Q: The target is the acetyltransferase YpeA: MKIRPFETRDTDEVIMLWEACALTRPWNNPALDIQRKSALDDDLFLVGEKDGMIAGTVMAGYEGHRGWINYLAVAPSARHCGLGKQLMINVEARLLELGCPKINLQIRHGNDAVIAFYEAIGFSTDACVSMGKRLIPDA

The starting nanobody, numbered sequentially along its chain, is: DVQLQESGGGLVQAGGSLRLSCAASGSISDLDYMGWWRQAPGKEREFVARISSDGRAKLADSVKGRFTISIDSAENTLALQMNRLKPEDTAVYYCFAVLNTLYWGQGTQVTVSS

In silico complex, binder last:
Amino acid sequence: MKIRPFETRDTDEVIMLWEACALTRPWNNPALDIQRKSALDDDLFLVGEKDGMIAGTVMAGYEGHRGWINYLAVAPSARHCGLGKQLMINVEARLLELGCPKINLQIRHGNDAVIAFYEAIGFSTDACVSMGKRLIPDA
Amino acid sequence: DVQLQESGGGLVQAGGSLRLSCAASGSISDLDYMGWWRQAPGKEREFVARISSDGRAKLADSVKGRFTISIDSAENTLALQMNRLKPEDTAVYYCFAVLNTLYWGQGTQVTVSS
Repeated sequence: MKIRPFETRDTDEVIMLWEACALTRPWNNPALDIQRKSALDDDLFLVGEKDGMIAGTVMAGYEGHRGWINYLAVAPSARHCGLGKQLMINVEARLLELGCPKINLQIRHGNDAVIAFYEAIGFSTDACVSMGKRLIPDA
Repeated sequence: DVQLQESGGGLVQAGGSLRLSCAASGSISDLDYMGWWRQAPGKEREFVARISSDGRAKLADSVKGRFTISIDSAENTLALQMNRLKPEDTAVYYCFAVLNTLYWGQGTQVTVSS
């Protein structure tokens, strides 16, 4: 299993993986998300490759105070092989290079399996409320 | 587990060169990447350079043009060639590797005298 930066040729496989992992929404355009992230050119969008096929992704960001994780995906056939942890360690190392002191993320309410995954790799719940504001309406 | 052992540190005059090496207990082609960090007295540990098993490299801005990172797959070693050394490069240099967790070497002292 090799971890590397996302490349444009990966787009269709990555979108298929995100759909299989139920990470897409009817109002989101995942191709636009990829385009916007690629334009940052920040080396924080990684894929996990096995036998030339995309088996996982992670999309990270660093805004100068906190690192952020989105789109952590592992193909169902590659789950329980440690790929999720491997993706996370790789992006953590890259965030450390930037001087990032702490990583935040959001988990949908009731997703106990995802909470347990992150707890097993050292995350804990923050005592805070998550808030969002839409700036551009979904199409 | 991956065990990392640094060598090649020492004392050198400003403007001089040193070559650090890091031996890994497992095949370095199985790692996601390796690299070097350094820690000067009284300062936080800072990133110096990384290289993935396919040869893609990144160097910190403070060392670009002076340092080169490389992998010797036949010798199973990581190297850091340090040229035009400055007193500011004085630090303990740590070998670093990434796979299923973060692995650190014990460190090797580099001292650059003016």

A: Every gain, loss or lack of change described here is a computational estimate, as is every structure, and none is measured.

Q: What happens with threonine in place of Ser53, in the binder's CDR2?

A: Ser53 only grazes the target's Lys2. The design ranks about the same as the starting nanobody, which remains the running best. Thr53 makes no lasting contact, and the binder's Tyr33 loses its contact with the target's Ala93. Neither loss seems to matter much.

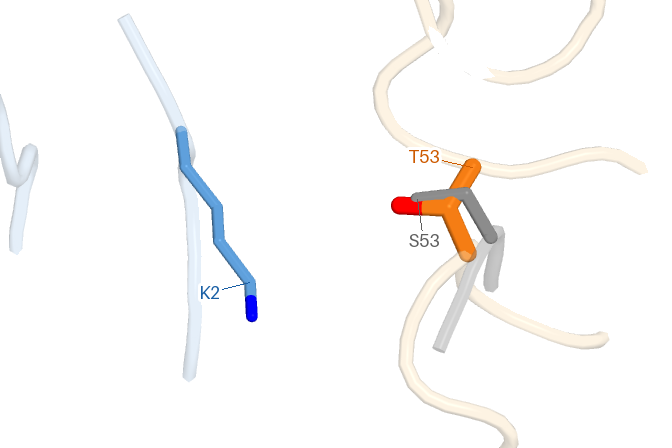
Threonine in place of Ser53 near the target's Lys2, with the old side chain in gray, the new one in orange and the target in blue. Dashes in these pictures mark polar contacts in a single prediction; some don't hold up in repeat predictions, and the text doesn't count them.

Q: What about serine in place of Thr101, in CDR3?

A: Thr101 lies at the edge of the interface, brushing the target's Ile89. This design ranks better and becomes the running best, so Ser101 is carried forward. Serine touches Ile89 just as lightly, and the binder's Tyr33 again comes away from the target's Ala93. The contacts do not explain the gain.

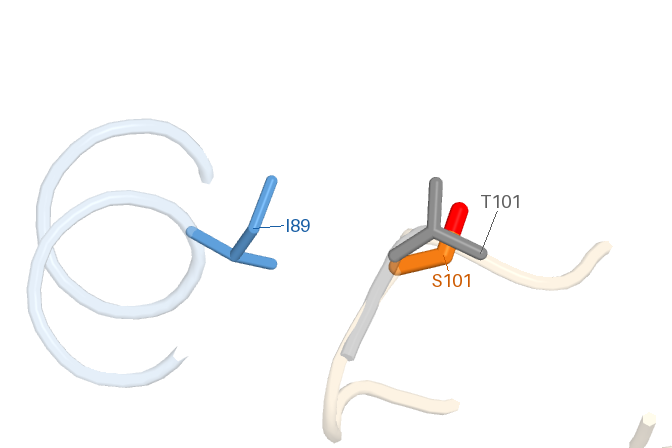
Serine in place of Thr101, beside the target's Ile89.

Q: How does glycine in place of Asp32 fare?

A: In the running best, this CDR1 aspartate rests against the target's Ile3, Gln86 and Asn90, and hydrogen bonds to Gln86 and Asn90. With glycine the design ranks worse. Gly32 hardly reaches Ile3 and Asn90, although the binder's Tyr33 regains the target's Ala93. Losing a side chain that accepts hydrogen bonds from the target's amides probably accounts for the drop.

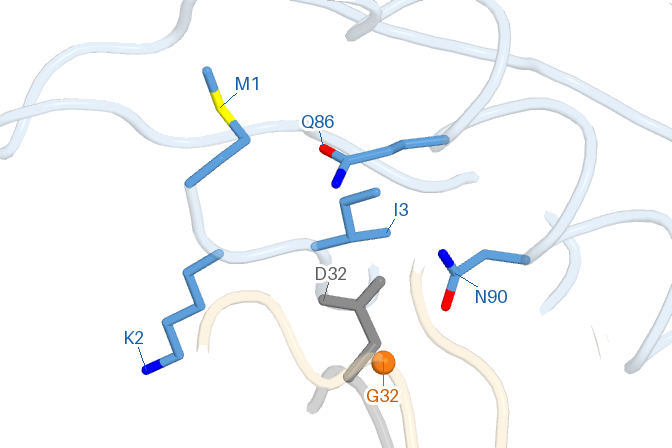
Glycine in place of Asp32, with the target's Ile3, Gln86 and Asn90.

Q: And glutamate in place of Asp32?

A: This keeps the charge that faces the target's Gln86 and Asn90 while lengthening the side chain by one carbon. The design ranks far worse. No reliable binding arrangement is predicted, so there are no new contacts to describe. Negative charge alone is apparently not enough, and the site may need the shorter reach of aspartate.

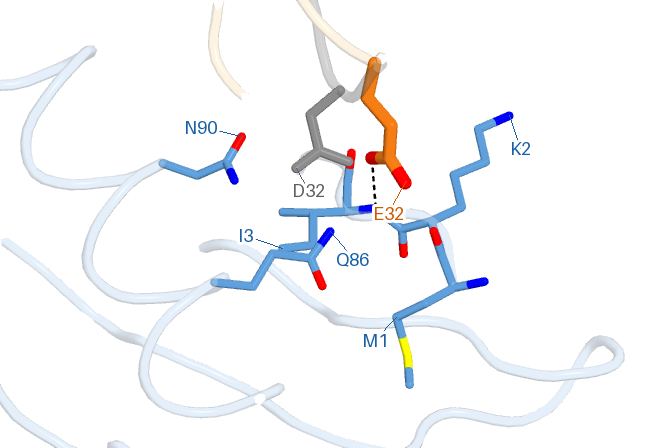
Glutamate in place of Asp32, with the target's Ile3, Gln86 and Asn90.

Q: What does threonine in place of Val98 do?

A: Val98, in CDR3, sits against Ile89 and Asn90 on a target helix. The ranking is essentially unchanged, and valine stays. Thr98 keeps only the Ile89 contact, and the binder's Asp32 also lets go of Asn90. Meanwhile the binder's Tyr33 settles against the target's Ala93 and Glu97, and the binder's Phe96 against Ala93. Threonine is close to valine in size and branching, which may let these shifts balance out.

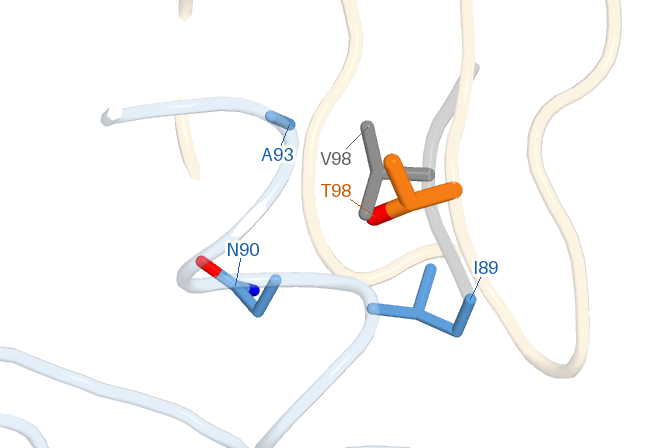
Threonine in place of Val98, with the target's Ile89, Asn90 and Ala93.

Q: And phenylalanine in place of Val98?

A: An aromatic ring replaces the small side chain that meets the target's Ile89 and Asn90. This design ranks far worse, and the complex cannot be modelled with confidence. Since threonine is tolerated here, a likely reason is that the ring is too bulky for the space against the helix.

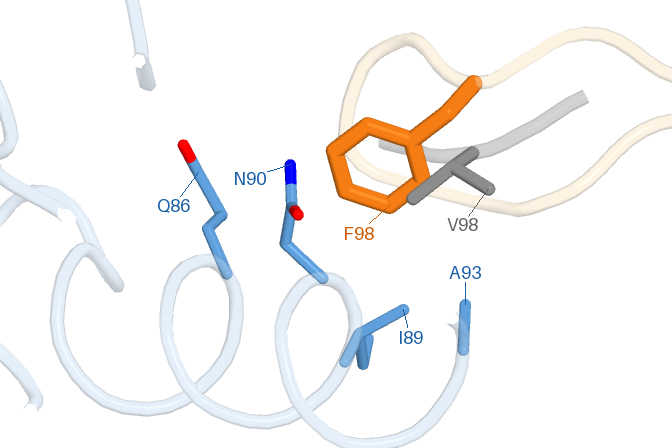
Phenylalanine in place of Val98, with the target's Gln86, Ile89, Asn90 and Ala93.

Q: What comes of arginine in place of Leu99, next along CDR3?

A: Leu99 makes only glancing contact with the target's Gln86, Ile89 and Asn90. The design ranks level with the running best, and the mutation is not kept. Arg99 skims the same residues, which suggests that this position is too loosely engaged for even a new charge to matter.

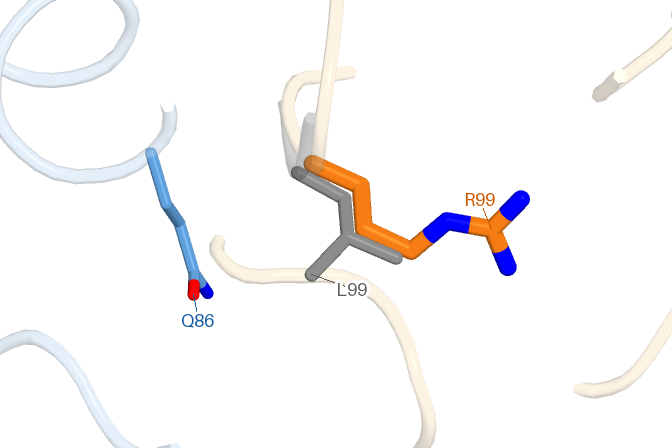
Arginine in place of Leu99, near the target's Gln86.

Q: How about serine in place of Asp32?

A: Aspartate here leans on the target's Ile3 and hydrogen bonds to Gln86 and Asn90. The serine design ranks far worse. Ser32 retains only a hydrogen bond to Asn90. Taken with glycine and glutamate, this suggests that both the length and the carboxylate of aspartate matter, though the contacts do not show why serine costs more than glycine.

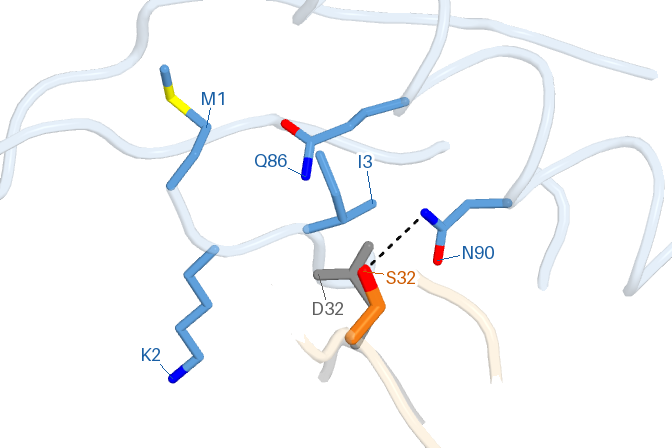
Serine in place of Asp32, with the target's Ile3, Gln86 and Asn90.

Q: What happens with tyrosine in place of Arg50, in CDR2?

A: Arg50 forms salt bridges with the target's Asp43 and Glu97, and lies against Glu97 and the similarly charged Arg94. With tyrosine the design ranks far worse, and no dependable placement on the target emerges. A neutral ring cannot form those salt bridges, and their loss probably outweighs any relief from repulsion by Arg94.

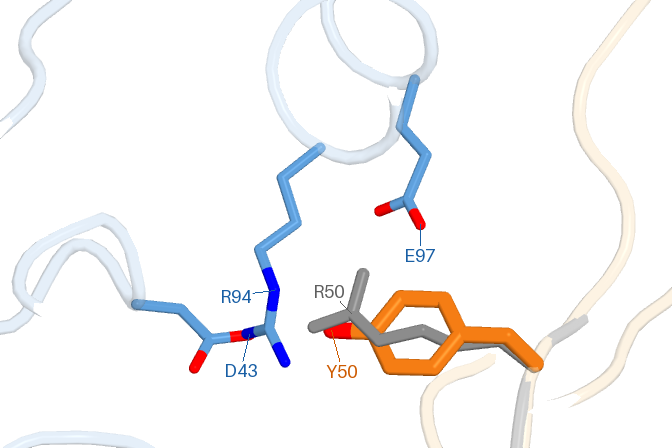
Tyrosine in place of Arg50, laid onto the earlier design's pose, with the target's Asp43, Arg94 and Glu97.

Q: What about methionine in place of Leu102?

A: Leu102, in CDR3, rests on the target's Ile89. Methionine ranks better, and this design, which also carries Ser101, becomes the running best. Met102 lies farther along the target helix, against Glu92, Ala93 and Leu96. The binder's Tyr33 also gains contact with Ala93 and Glu97, and the binder's Phe96 with Ala93. A longer, unbranched side chain plausibly follows this largely nonpolar patch more closely than leucine can.

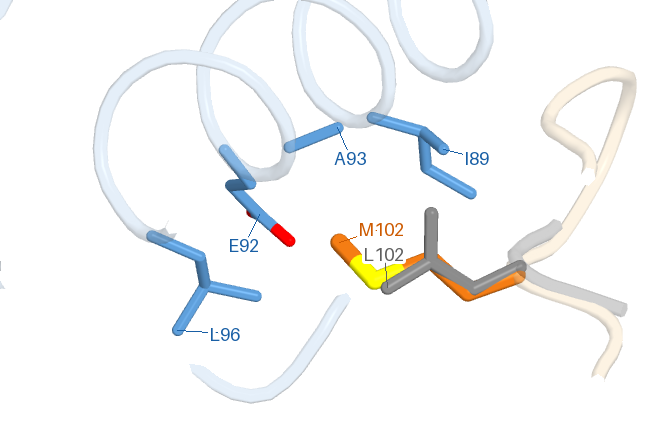
Methionine in place of Leu102, with the target's Ile89, Glu92, Ala93 and Leu96.

Q: How does lysine in place of Tyr33 fare?

A: This CDR1 tyrosine now lies against the target's Ala93 and Glu97 and hydrogen bonds to Glu97. The design ranks far worse than the running best. Lys33 makes a salt bridge with Glu97, but also brings its positive charge close to the target's Arg94. That repulsion, in a region already occupied by the binder's Arg50, may outweigh the new pairing.

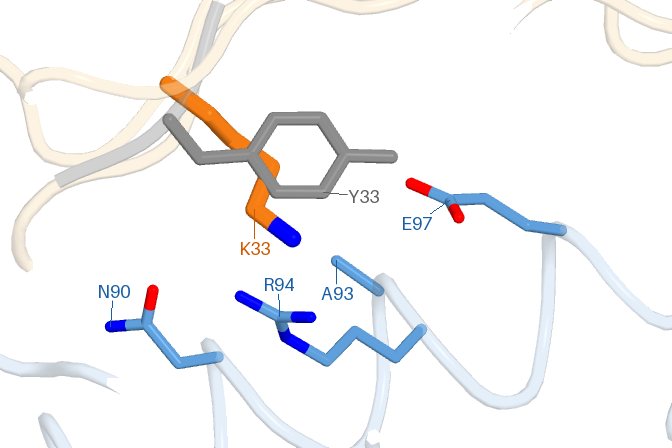
Lysine in place of Tyr33, with the target's Asn90, Ala93, Arg94 and Glu97.

Q: And alanine in place of Ser101?

A: Ser101 just brushes the target's Ile89. There is no real change in rank, so serine stays. Ala101 makes the same faint contact, which implies that the serine hydroxyl contributes little. A small, unbranched side chain may be all that this position needs.

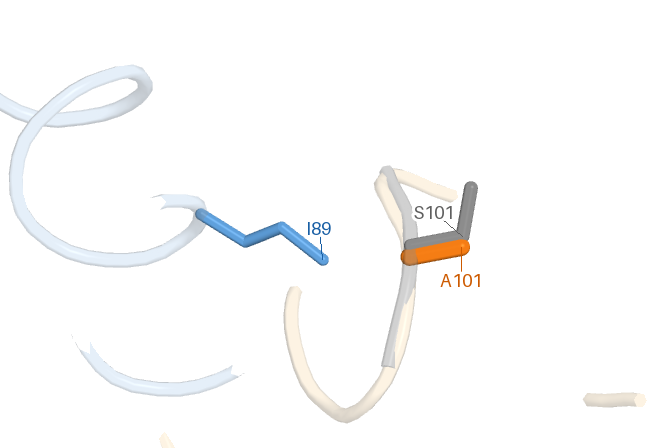
Alanine in place of Ser101, beside the target's Ile89.

Q: What does proline in place of Arg50 do?

A: Arg50 still pairs with the target's Asp43 and Glu97, close to Arg94. The proline design ranks far worse. Pro50 touches Glu97, but the salt bridges are gone, and the effects spread. The binder's Tyr33 and Trp37 no longer rest on Glu97, and Tyr33 meets Arg94. The target's Glu7 loses its salt bridge to the binder's Arg56 and ends up near the binder's acidic Asp54. Lost charge pairing is the likely cause, perhaps compounded by proline's constraint on the backbone.

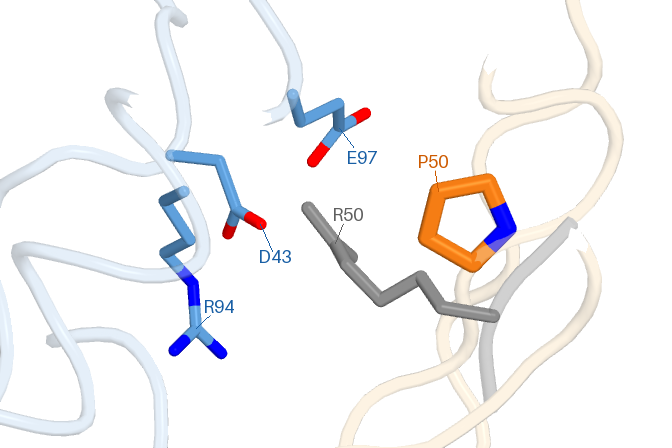
Proline in place of Arg50, with the target's Asp43, Arg94 and Glu97.

Q: What comes of tryptophan in place of Asp54, in CDR2?

A: Asp54 scarcely reaches Arg4 and Pro5 on the target's N-terminal strand. The design ranks worse. Trp54 covers the target's Lys2, Arg4 and Pro5 and hydrogen bonds to the backbone of Ile3, while the binder's Asp32 fits more closely against the target's Gln86. However, the binder's Arg56 loses its salt bridge to the target's Glu7, and the binder's Tyr33 stops resting on the target's Glu97. The large ring may make its contacts at the expense of the fit elsewhere.

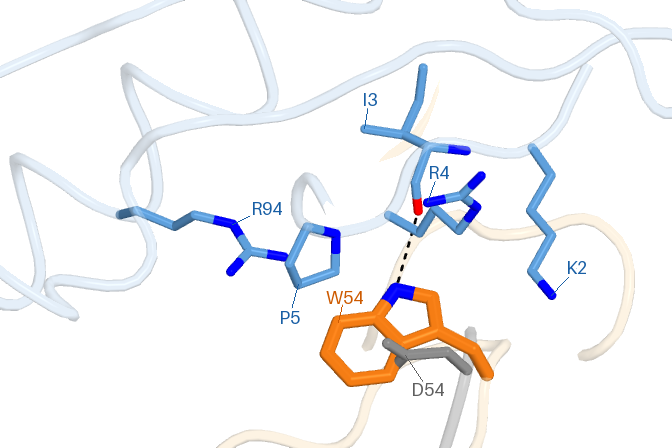
Tryptophan in place of Asp54, with the target's Lys2, Ile3, Arg4 and Pro5.

Q: How about glycine in place of Ser53?

A: In the current running best, Ser53 hydrogen bonds to the backbone of the target's Ile3. The glycine design ranks about the same and is not carried forward. Gly53 has no stable contact, while the binder's Arg56 comes to rest on the target's Pro5. Either the hydrogen bond is worth little or the new contact offsets its loss.

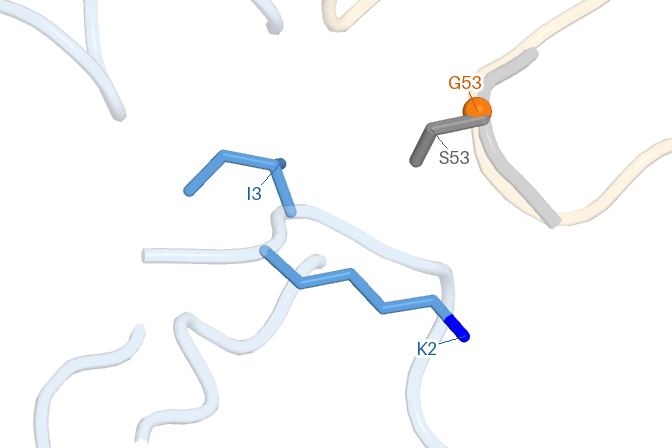
Glycine in place of Ser53, near the target's Lys2 and Ile3.

Q: What happens with tyrosine in place of Met102?

A: Met102 lies along the target's Glu92, Ala93 and Leu96. The two designs rank about equally, so methionine is retained. Tyr102 sits against the target's Ile89, Ala93 and Leu96, and hydrogen bonds to the backbone of Ile89 and Ala93. Both side chains reach Ala93 and Leu96, so covering that patch may matter more than adding hydrogen bonds.

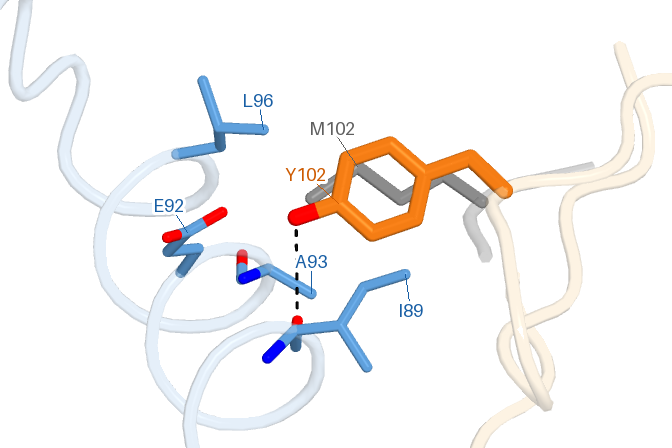
Tyrosine in place of Met102, with the target's Ile89, Glu92, Ala93 and Leu96.

Q: And threonine in place of Tyr33?

A: Tyr33 contacts the target's Ala93 and Glu97, with a hydrogen bond to the latter. The ranking holds roughly steady, and tyrosine stays. Thr33 gives up those contacts and merely grazes the target's Asn90. The ring therefore seems dispensable, which supports the idea that lysine's penalty here comes from its charge.

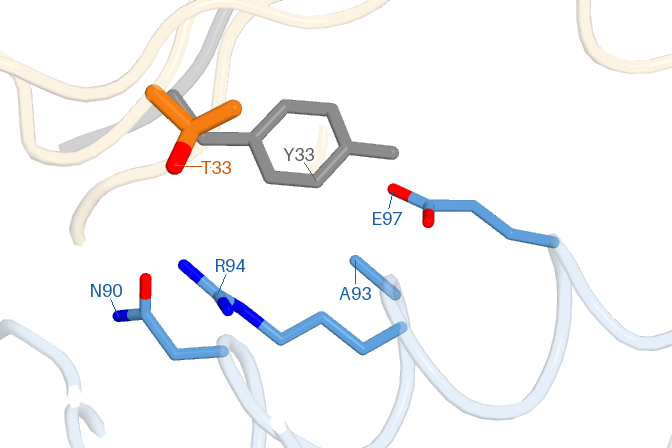
Threonine in place of Tyr33, with the target's Asn90, Ala93, Arg94 and Glu97.

Q: What about lysine in place of Arg50?

A: This preserves the positive charge that pairs with the target's Asp43 and Glu97. The design ranks far worse. Lys50 has the same partners as arginine, salt bridges included, while the binder's Tyr33 loses its hold on the target's Ala93 and Glu97. Threonine at position 33 sheds those contacts without penalty, so they do not readily explain the drop. Arginine's broad, flat guanidinium group may span the acidic residues with better geometry than lysine's amine.

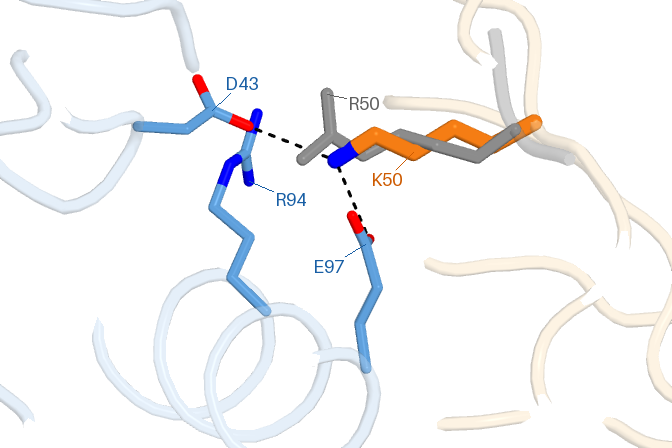
Lysine in place of Arg50, with the target's Asp43, Arg94 and Glu97.

Q: Which design is the best overall?

A: It is the one with serine in place of Thr101 and methionine in place of Leu102. It ranks far better than the starting nanobody, and its interface is predicted with confidence.

Its sequence is: DVQLQESGGGLVQAGGSLRLSCAASGSISDLDYMGWWRQAPGKEREFVARISSDGRAKLADSVKGRFTISIDSAENTLALQMNRLKPEDTAVYYCFAVLNSMYWGQGTQVTVSS

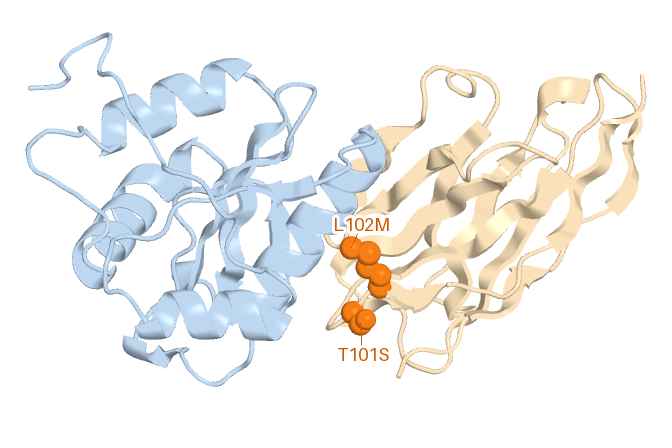
The whole final complex, with the target in pale blue, the binder in pale orange, and the binder's Ser101 and Met102 side chains as orange spheres.

Q: What does this target want from a binder?

A: The predictions favor a binder that lies along the target helix from Gln86 to Glu97, held by specific polar side chains. Binder position 32 calls for aspartate, hydrogen bonding to the target's Gln86 and Asn90, and position 50 for arginine, bridging the target's Asp43 and Glu97. Every replacement tried at either position ranks worse or far worse, even those that keep the charge.

In CDR3, the predictions favor a compact side chain at 98, a small one at 101, and one at 102 long enough to reach the target's Ala93 and Leu96, such as methionine or tyrosine. The binder's Trp37, Phe47 and Phe96 also lie against the helix, and its Arg56 and Lys58 pair with the target's Glu7 and Glu97 respectively, though no mutation tests their importance. Binder positions 53 and 99 tolerate the changes tried, and 33 accepts tyrosine or threonine.

The changes to avoid, going by the predictions, are a bulky ring at 98, tryptophan at 54, and a positive charge at 33 beside the target's Arg94.